The target was the gamma subunit of sarcosine oxidase from Sphingomonadales, or possibly one domain of it. Its binding site consisted mainly of β-strands and neighboring loops bearing nonpolar and charged side chains.

Target sequence: MIDAPVAFTMAPAGDVIALDLWDAAPPETASGMRMLQVEPRRWWLIGASAQGGALAALVGHTGALTPIGGGLTRSVLTGAGWRQLLTISGCFDVEDPRFGVGRIAATTLHHVPVWIAPTGDETCEVYLANSYAATLNDLWSRCVTGQGGPS

Starting minibinder, 69 residues: GSKEDGKEFDTLEELLEYQDIDIEDTEKKSDNHYSYILEDLGNIFSYLFMKTPDGKWVASILIYDKDDN

Folding the sequences together gives this model.
């Protein structure tokens, strides 16, 4: 049940670089960027391609940088109902107090593998492989329309 | 189906093998719900392994700083 306003968009994820580090936390200078930890010793750097050469030099042989945004779709959810939209078929508790801005969760929504990253009180980003974008867009369009239509 | 490849599993055993996690290291919350906590380099990786209504097993992973507790 979604009883608060929510909308979403779908677009290419754009500039996403995967940072893998073999045995260390990311360097301090990398922490000034938007970073989302997605796995042990793997982070996504969002919008960081202009710093790519400096990052590669800083990381050196202790890890790897891989542009991955070309395979990803980013959905931006807006409105007070964004957590309710994610809860419809998810096994993940989006109301967990440890889950908030600056964190990411990897889960499956409606059989679609996703990464969920809140960006504000009423905004959230959802990342998914391009191949699932049409499926999730169709499902969420029906969820949002159904809530707005019959009430 | 193509949209379900690689991320949903028919059994918990298959899911845990994919994650390289021994069932003995998990905590059973119910028949449909197991949890596993990994601490690595000051971060907590909270895994939830759950059976969906469709009968498939999936993982959800929440990541947070150890010091947030």
């Amino acid at each position: 049940m979604i009883d608060a306003p929510v909308a979403f968009t779908m677009a290419p994820a754009g500039d996403v670089i995967a940072l893998d580090l073999w045995d260390a936390a990311p360097p301090e200078t990398a922490s000034g960027m938007r970073m989302l930890q997605v796995e042990p010793r793997r982070w996504w750097l969002i919008g960081a391609s202009a710093q790519g050469g400096a990052l590669a030099a800083l990381v050196g042989h202790t890890g790897a940088l891989t542009p991955i945004g070309g395979g990803l779709t980013r959905s931006v959810l807006t409105g007070a109902g964004w957590r309710q939209l994610l809860t419809i078929s998810g096994c993940f508790d989006v109301e967990d107090p440890r889950f908030g801005v600056g964190r990411i969760a990897a889960t499956t929504l409606h059989h679609v593998p996703v990464w969920i990253a809140p960006t504000g009180d009423e905004t959230c980003e959802v990342y998914l492989a391009n191949s699932y974008a049409a499926t999730l867009n169709d499902l969420w369009s029906r969820c949002v329309t159904g809530q707005g239509g019959p009430s | 189906g193509s949209k379900e490849d690689g991320k949903e599993f028919d059994t918990l055993e298959e899911l845990l093998e994919y994650q390289d996690i021994d069932i003995e290291d998990t905590e059973k919350k119910s028949d449909n719900h197991y949890s596993y906590i990994l601490e690595d380099l000051g971060n907590i990786f909270s895994y939830l392994f759950m059976k969906t209504p469709d009968g498939k097993w999936v993982a959800s992973i929440l990541i947070y700083d150890k010091d947030d507790n």

Every structure and binding effect described here was predicted by computation, and none was measured.

In the starting model, binder strand 4 lay against a target strand, with a backbone hydrogen bond between binder I61 and target A106. Binder strands 2 and 3 met the target stretch from Q37 to R41. Each step edited the best design so far, called the working design.

## Step 1: F45Y

F45Y was flagged for a possible loss of predicted affinity. On binder strand 3, F45 had rested against target Q37, E39 and P40. The tyrosine variant could not be placed reliably, so a poor fit for the added hydroxyl was only an inference. F45 was retained.

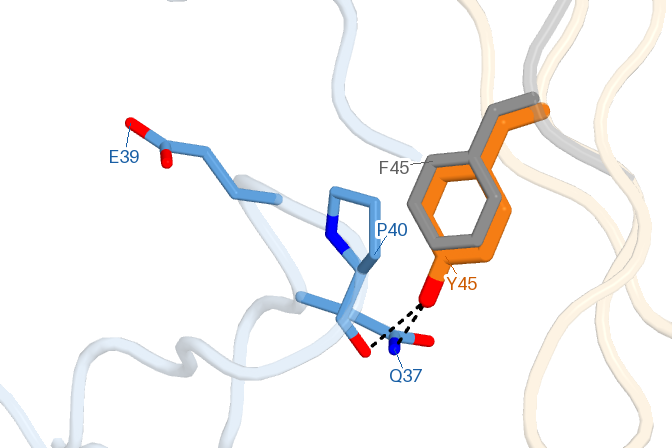
F45Y beside target Q37, E39 and P40, with the old side chain in gray, the new one in orange and target residues in blue. In every panel, a dashed line is a polar contact in that particular model; the text follows the consensus of the predictions, so the two can differ.

## Step 2: L41D

Relative to the working design, L41D left predicted affinity at baseline. This binder loop residue traded packing against target A24 for a salt bridge to target R41. The exchange may have been roughly even, and it was not adopted.

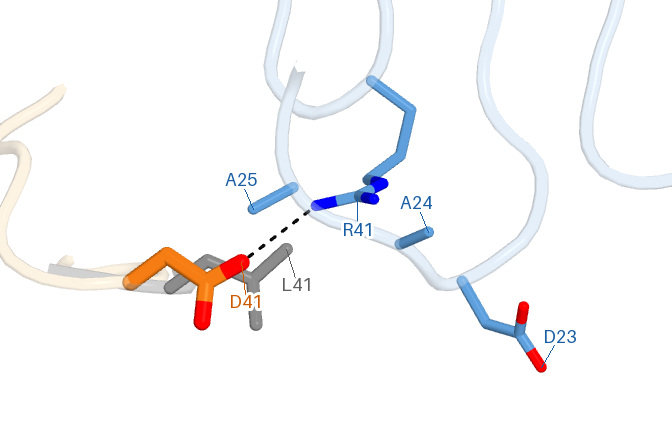
L41D with target D23, A24, A25 and R41.

## Step 3: T52L

Modeling suggested that the binder retained its affinity upon T52L. On binder strand 3, threonine had grazed target C91, whereas leucine grazed target H111, which lost its hydrogen bond to binder D54. Neither side chain packed substantially, and T52 stayed.

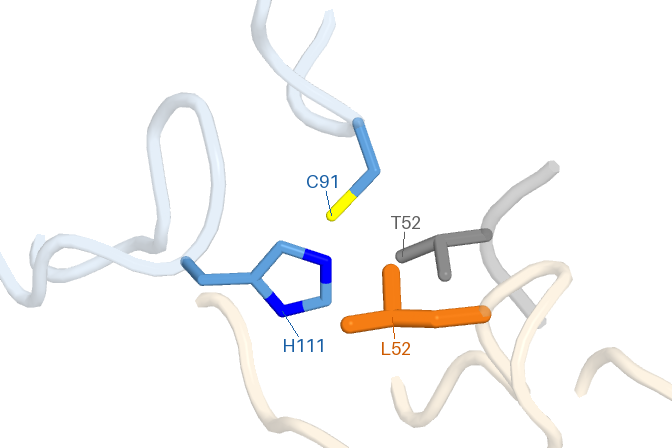
T52L with target C91 and H111.

## Step 4: K3I

Predicted binding by the K3I variant resembled that of the working design. K3, in the binder's N-terminal loop, had no persistent target contact. Isoleucine packed against target W115, but this nonpolar pairing brought no evident benefit and was set aside.

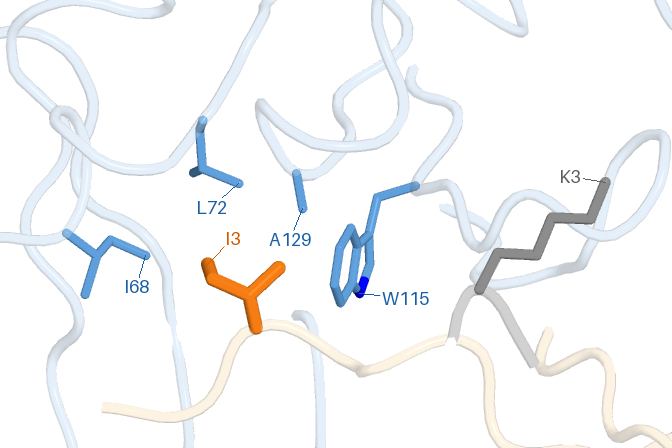
K3I with target I68, L72, W115 and A129, the old binder overlaid on the new pose.

## Step 5: I63V

I63V was flagged as possibly neutral for predicted affinity. On binder strand 4, I63 had lain against target Q37 and V38. Valine is smaller but also β-branched and might have served similarly, although its placement was uncertain. I63 was kept.

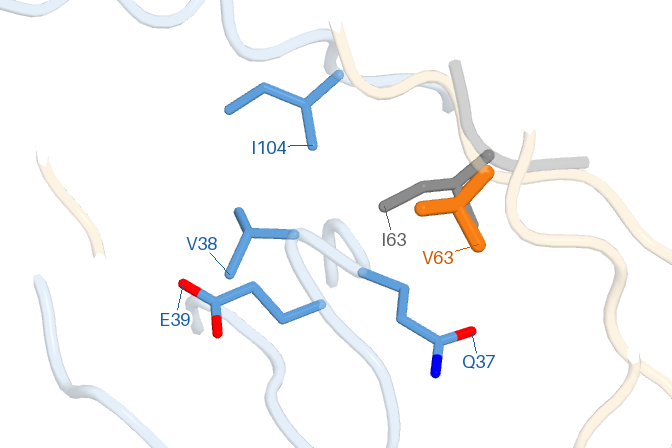
I63V with target Q37, V38, E39 and I104.

## Step 6: L41V

With the working design as the baseline, L41V kept computed affinity about level. No dependable model showed whether the shorter binder side chain preserved leucine's contact with target A24. The edit was dropped.

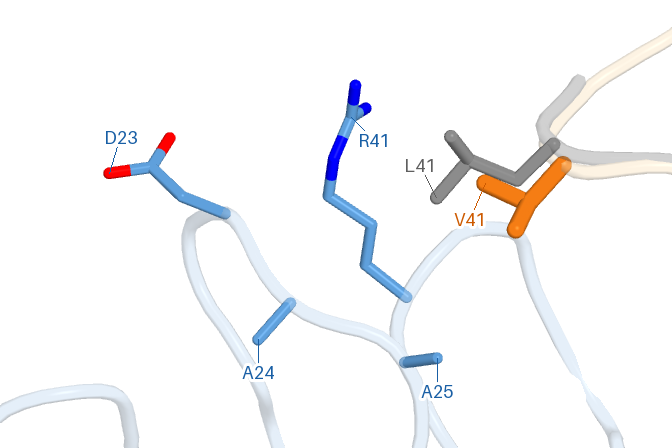
L41V with target D23, A24, A25 and R41.

## Step 7: K3V

Upon K3V, modeling indicated that the binder held its affinity. Neither lysine nor valine engaged the target consistently from this loop, which probably explained why losing the charge mattered little. K3 remained.

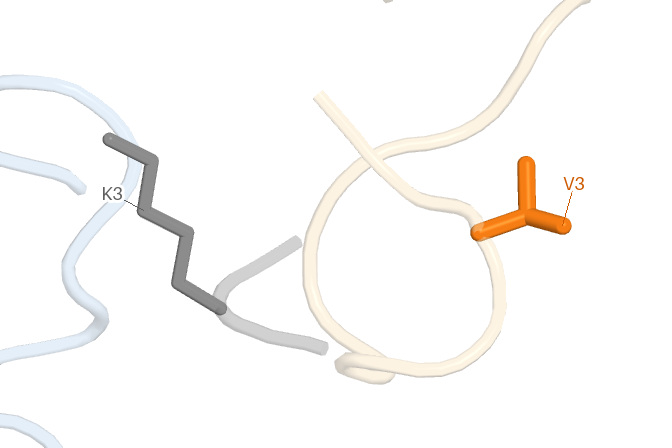
K3V with the old binder overlaid on the new pose and no target residue near enough to draw.

## Step 8: E4D

The E4D variant was expected to bind much like the working design. Binder loop residue E4 had no lasting target contact, and the shorter aspartate, with the same charge, only brushed target P113. It was not carried forward.

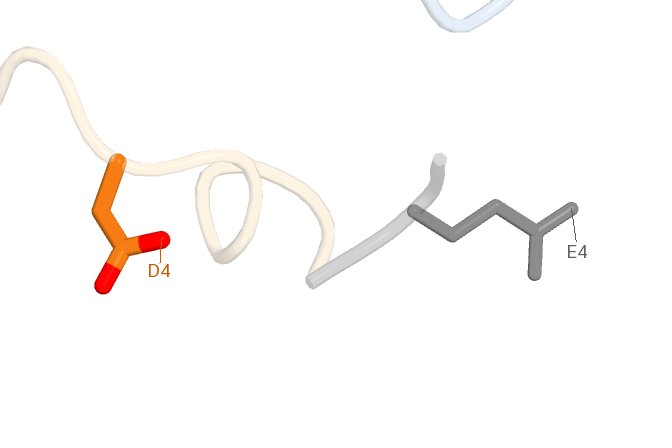
E4D with the old binder superimposed on the new pose and no target residue within drawing range.

## Step 9: K3N

The prediction for K3N pointed to little or no change in affinity. Unlike the unengaged lysine, asparagine skimmed target A106, T107 and T108, while binder S60 lost its packing against target F92. The working design was unchanged.

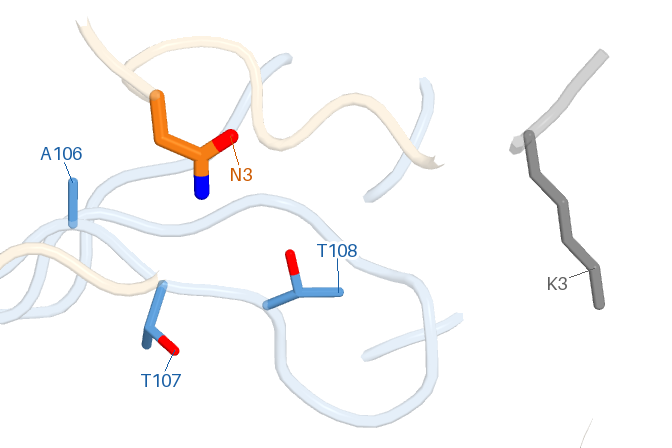
K3N with target A106, T107 and T108, the old binder overlaid on the new pose.

## Step 10: E4P

Compared with the working design, E4P held modeled affinity near baseline. Proline gave this previously unengaged loop position a contact with target A106, but binder E8 stopped packing against target H111. These effects may have offset each other, and E4 stayed.

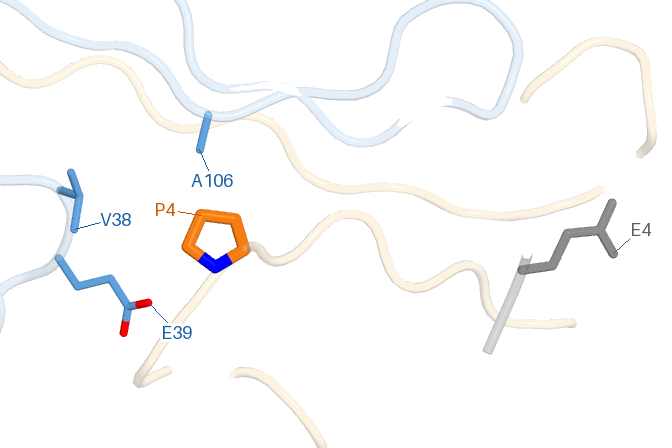
E4P with target V38, E39 and A106, the old binder overlaid on the new pose.

## Step 11: L41E

Modeling suggested that affinity was preserved upon L41E. Leucine's packing against target A24 gave way to glancing contacts with target A24 and P26. Since aspartate and valine had fared similarly, that packing appeared dispensable. The edit was not kept.

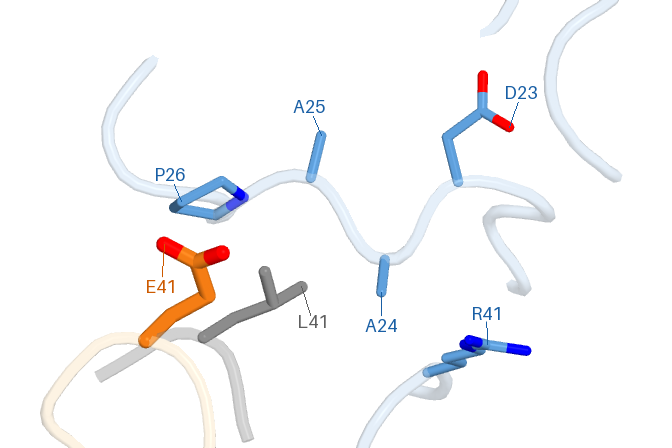
L41E with target D23, A24, A25, P26 and R41.

## Step 12: K3D

Computed binding by the K3D variant was close to that of the working design. Aspartate, like lysine, found no stable partner on the target, suggesting that charge at binder position 3 mattered little. The starting sequence remained the working design.

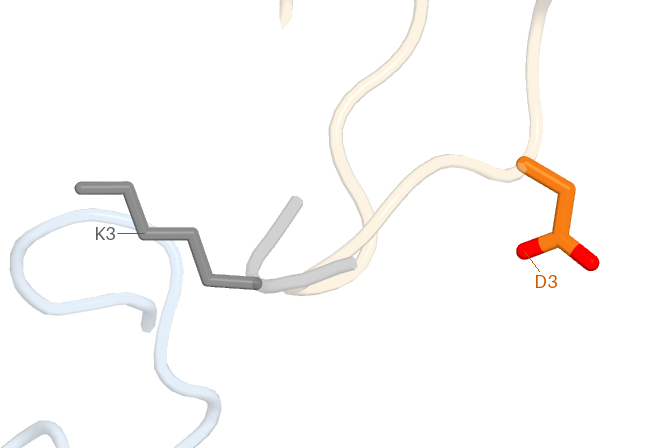
K3D with the old binder overlaid on the new pose and no target residue close enough to show.

## Step 13: S60Y

S60Y was flagged for a possible gain in predicted affinity. On binder strand 4, serine had contacted target F92 and hydrogen-bonded to target T107. Tyrosine gave up that bond and packed against target C91, A105 and T107, so its ring plausibly covered this largely nonpolar patch more fully.

Elsewhere, binder G6 and E8 engaged target T108, and binder M50 took over from L62 against target F92. The hydrogen bond from binder D54 to target H111 was lost. S60Y entered the working design.

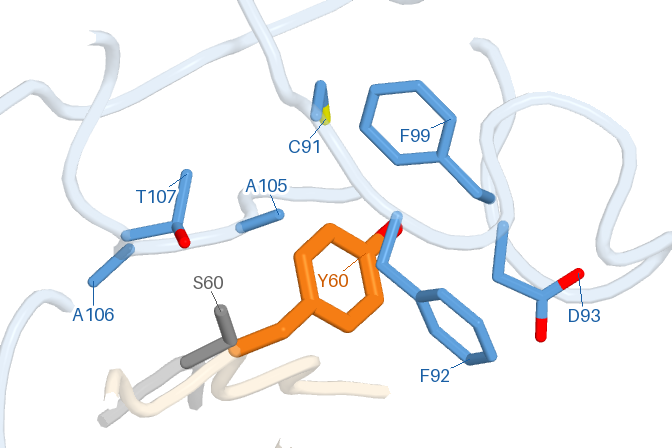
S60Y with target C91, F92, D93, F99, A105, A106 and T107.

## Step 14: V58K

With the S60Y working design as the baseline, V58K raised predicted affinity by a large margin. Valine, also on binder strand 4, had simply packed against target T108. Lysine hydrogen-bonded to the backbone of target G90 and T108 and to the T108 side chain. Its reach and its ammonium group, a good donor to carbonyl and hydroxyl oxygens, probably accounted for the gain.

Binder E8 also gained a hydrogen bond to target T108, and binder L41 settled against target R41. Binder G6 lost its bond to target T108, and binder Y64 parted from target R98. V58K was carried forward.

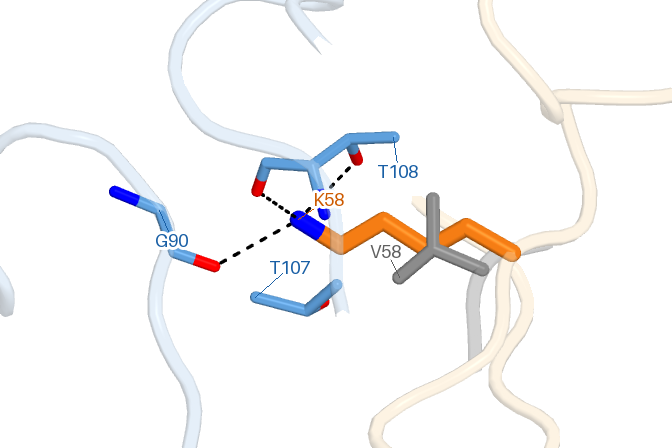
V58K with target G90, T107 and T108.

## Step 15: Y60S

Modeling suggested that the binder lost affinity upon the reversion Y60S. In the working design, the ring lay across target C91, F92, A105 and T107. Serine kept the F92 contact and recovered its hydrogen bond to T107, but the broader packing disappeared, as did a backbone hydrogen bond from binder A59 to target T107. Y60 thus appeared to contribute even with binder K58 present, and it was retained.

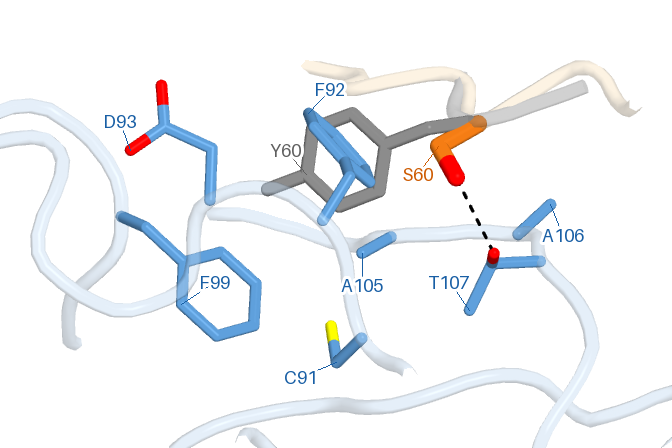
Y60S with target C91, F92, D93, F99, A105, A106 and T107.

## Step 16: L48M

Predicted binding by the L48M variant trailed that of the working design. On binder strand 3, leucine had rested against target F92. Methionine reached both F92 and target D93, while binder L62 lost contact with target R103 and binder Y64 regained packing against target R98. The contacts did not clearly explain the decline, although ordering the more flexible methionine may have carried a cost. L48 stayed.

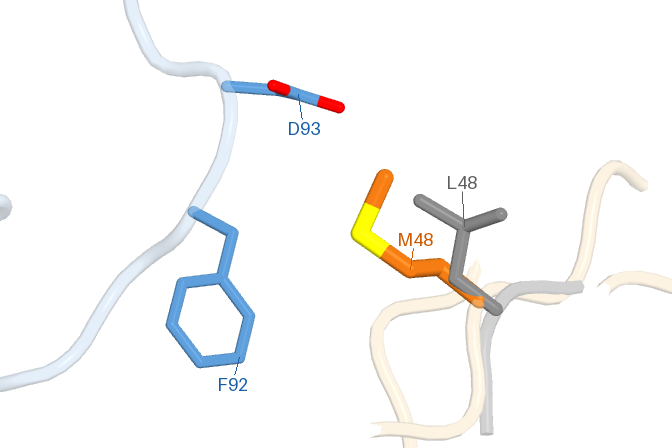
L48M with target F92 and D93.

## Step 17: Y64W

Y64W drew a flag for a possible large loss of predicted affinity. Y64, on binder strand 4, had packed against target R103. The bulkier indole may not have fitted there, but the variant yielded no trustworthy structure to support that reading. The edit was rejected.

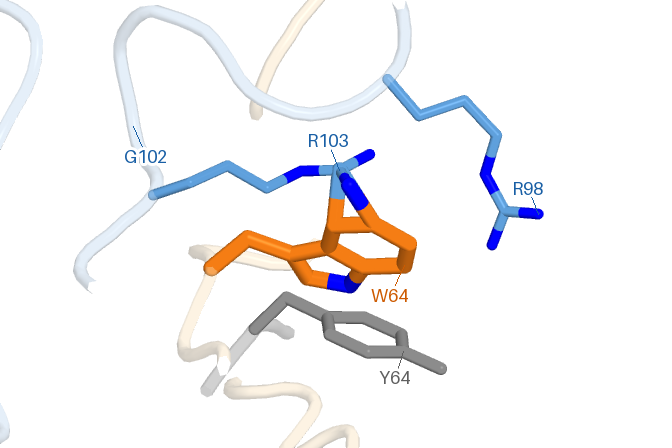
Y64W with target R98, G102 and R103.

## Step 18: N43T

Relative to the working design, N43T raised computed affinity. On binder strand 3, asparagine had hydrogen-bonded to target Q37. Threonine also did so and added packing against Q37, while the backbone of binder G6 gained a hydrogen bond to target Y132. The closer fit and threonine's preference for β-strands may both have helped. N43T was adopted.

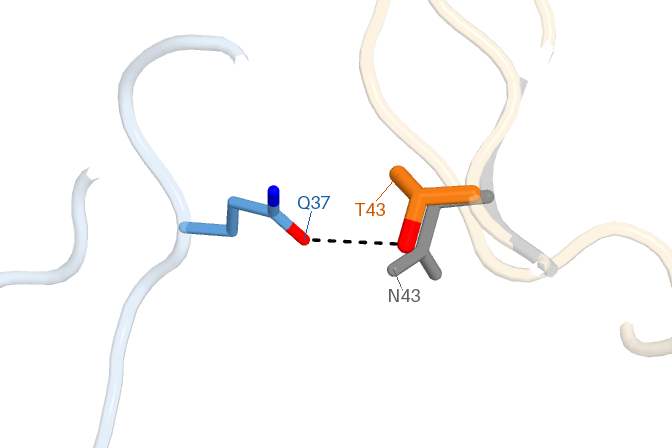
N43T with target Q37.

## The resulting design and the target's preferences

The best design overall was N43T/V58K/S60Y. It ranked far above the start in predicted binding, and its interface was modeled with confidence.

Final sequence: GSKEDGKEFDTLEELLEYQDIDIEDTEKKSDNHYSYILEDLGTIFSYLFMKTPDGKWKAYILIYDKDDN

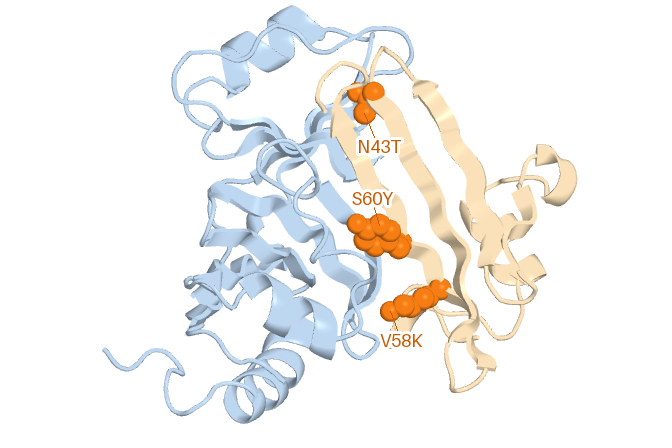
The whole final complex, with the target in pale blue, the binder in pale orange and side chains that differ from the start as orange spheres.

The predictions favored a binder whose strand 4 paired with the target backbone, binder I61 with target A106 and binder I63 with target I104. Along that strand, they preferred a long hydrogen-bond donor, K58, reaching target G90 and T108, and a broad aromatic, Y60, covering target C91, F92, A105 and T107. On binder strand 3, they preferred the small, polar, β-branched T43 at target Q37. Binder D40 formed a salt bridge with target R41, and binder E8 hydrogen-bonded to target T108 and H111, although neither binder position was varied.

The predictions also favored keeping binder F45 against target Q37, E39 and P40, binder L48 against target F92, and binder Y64 against target R103. The substitutions to avoid were tyrosine at 45, methionine at 48, serine at 60 and especially tryptophan at 64. The edits tried at binder positions 3, 4, 41, 52 and 63 made little predicted difference, even when they added a contact.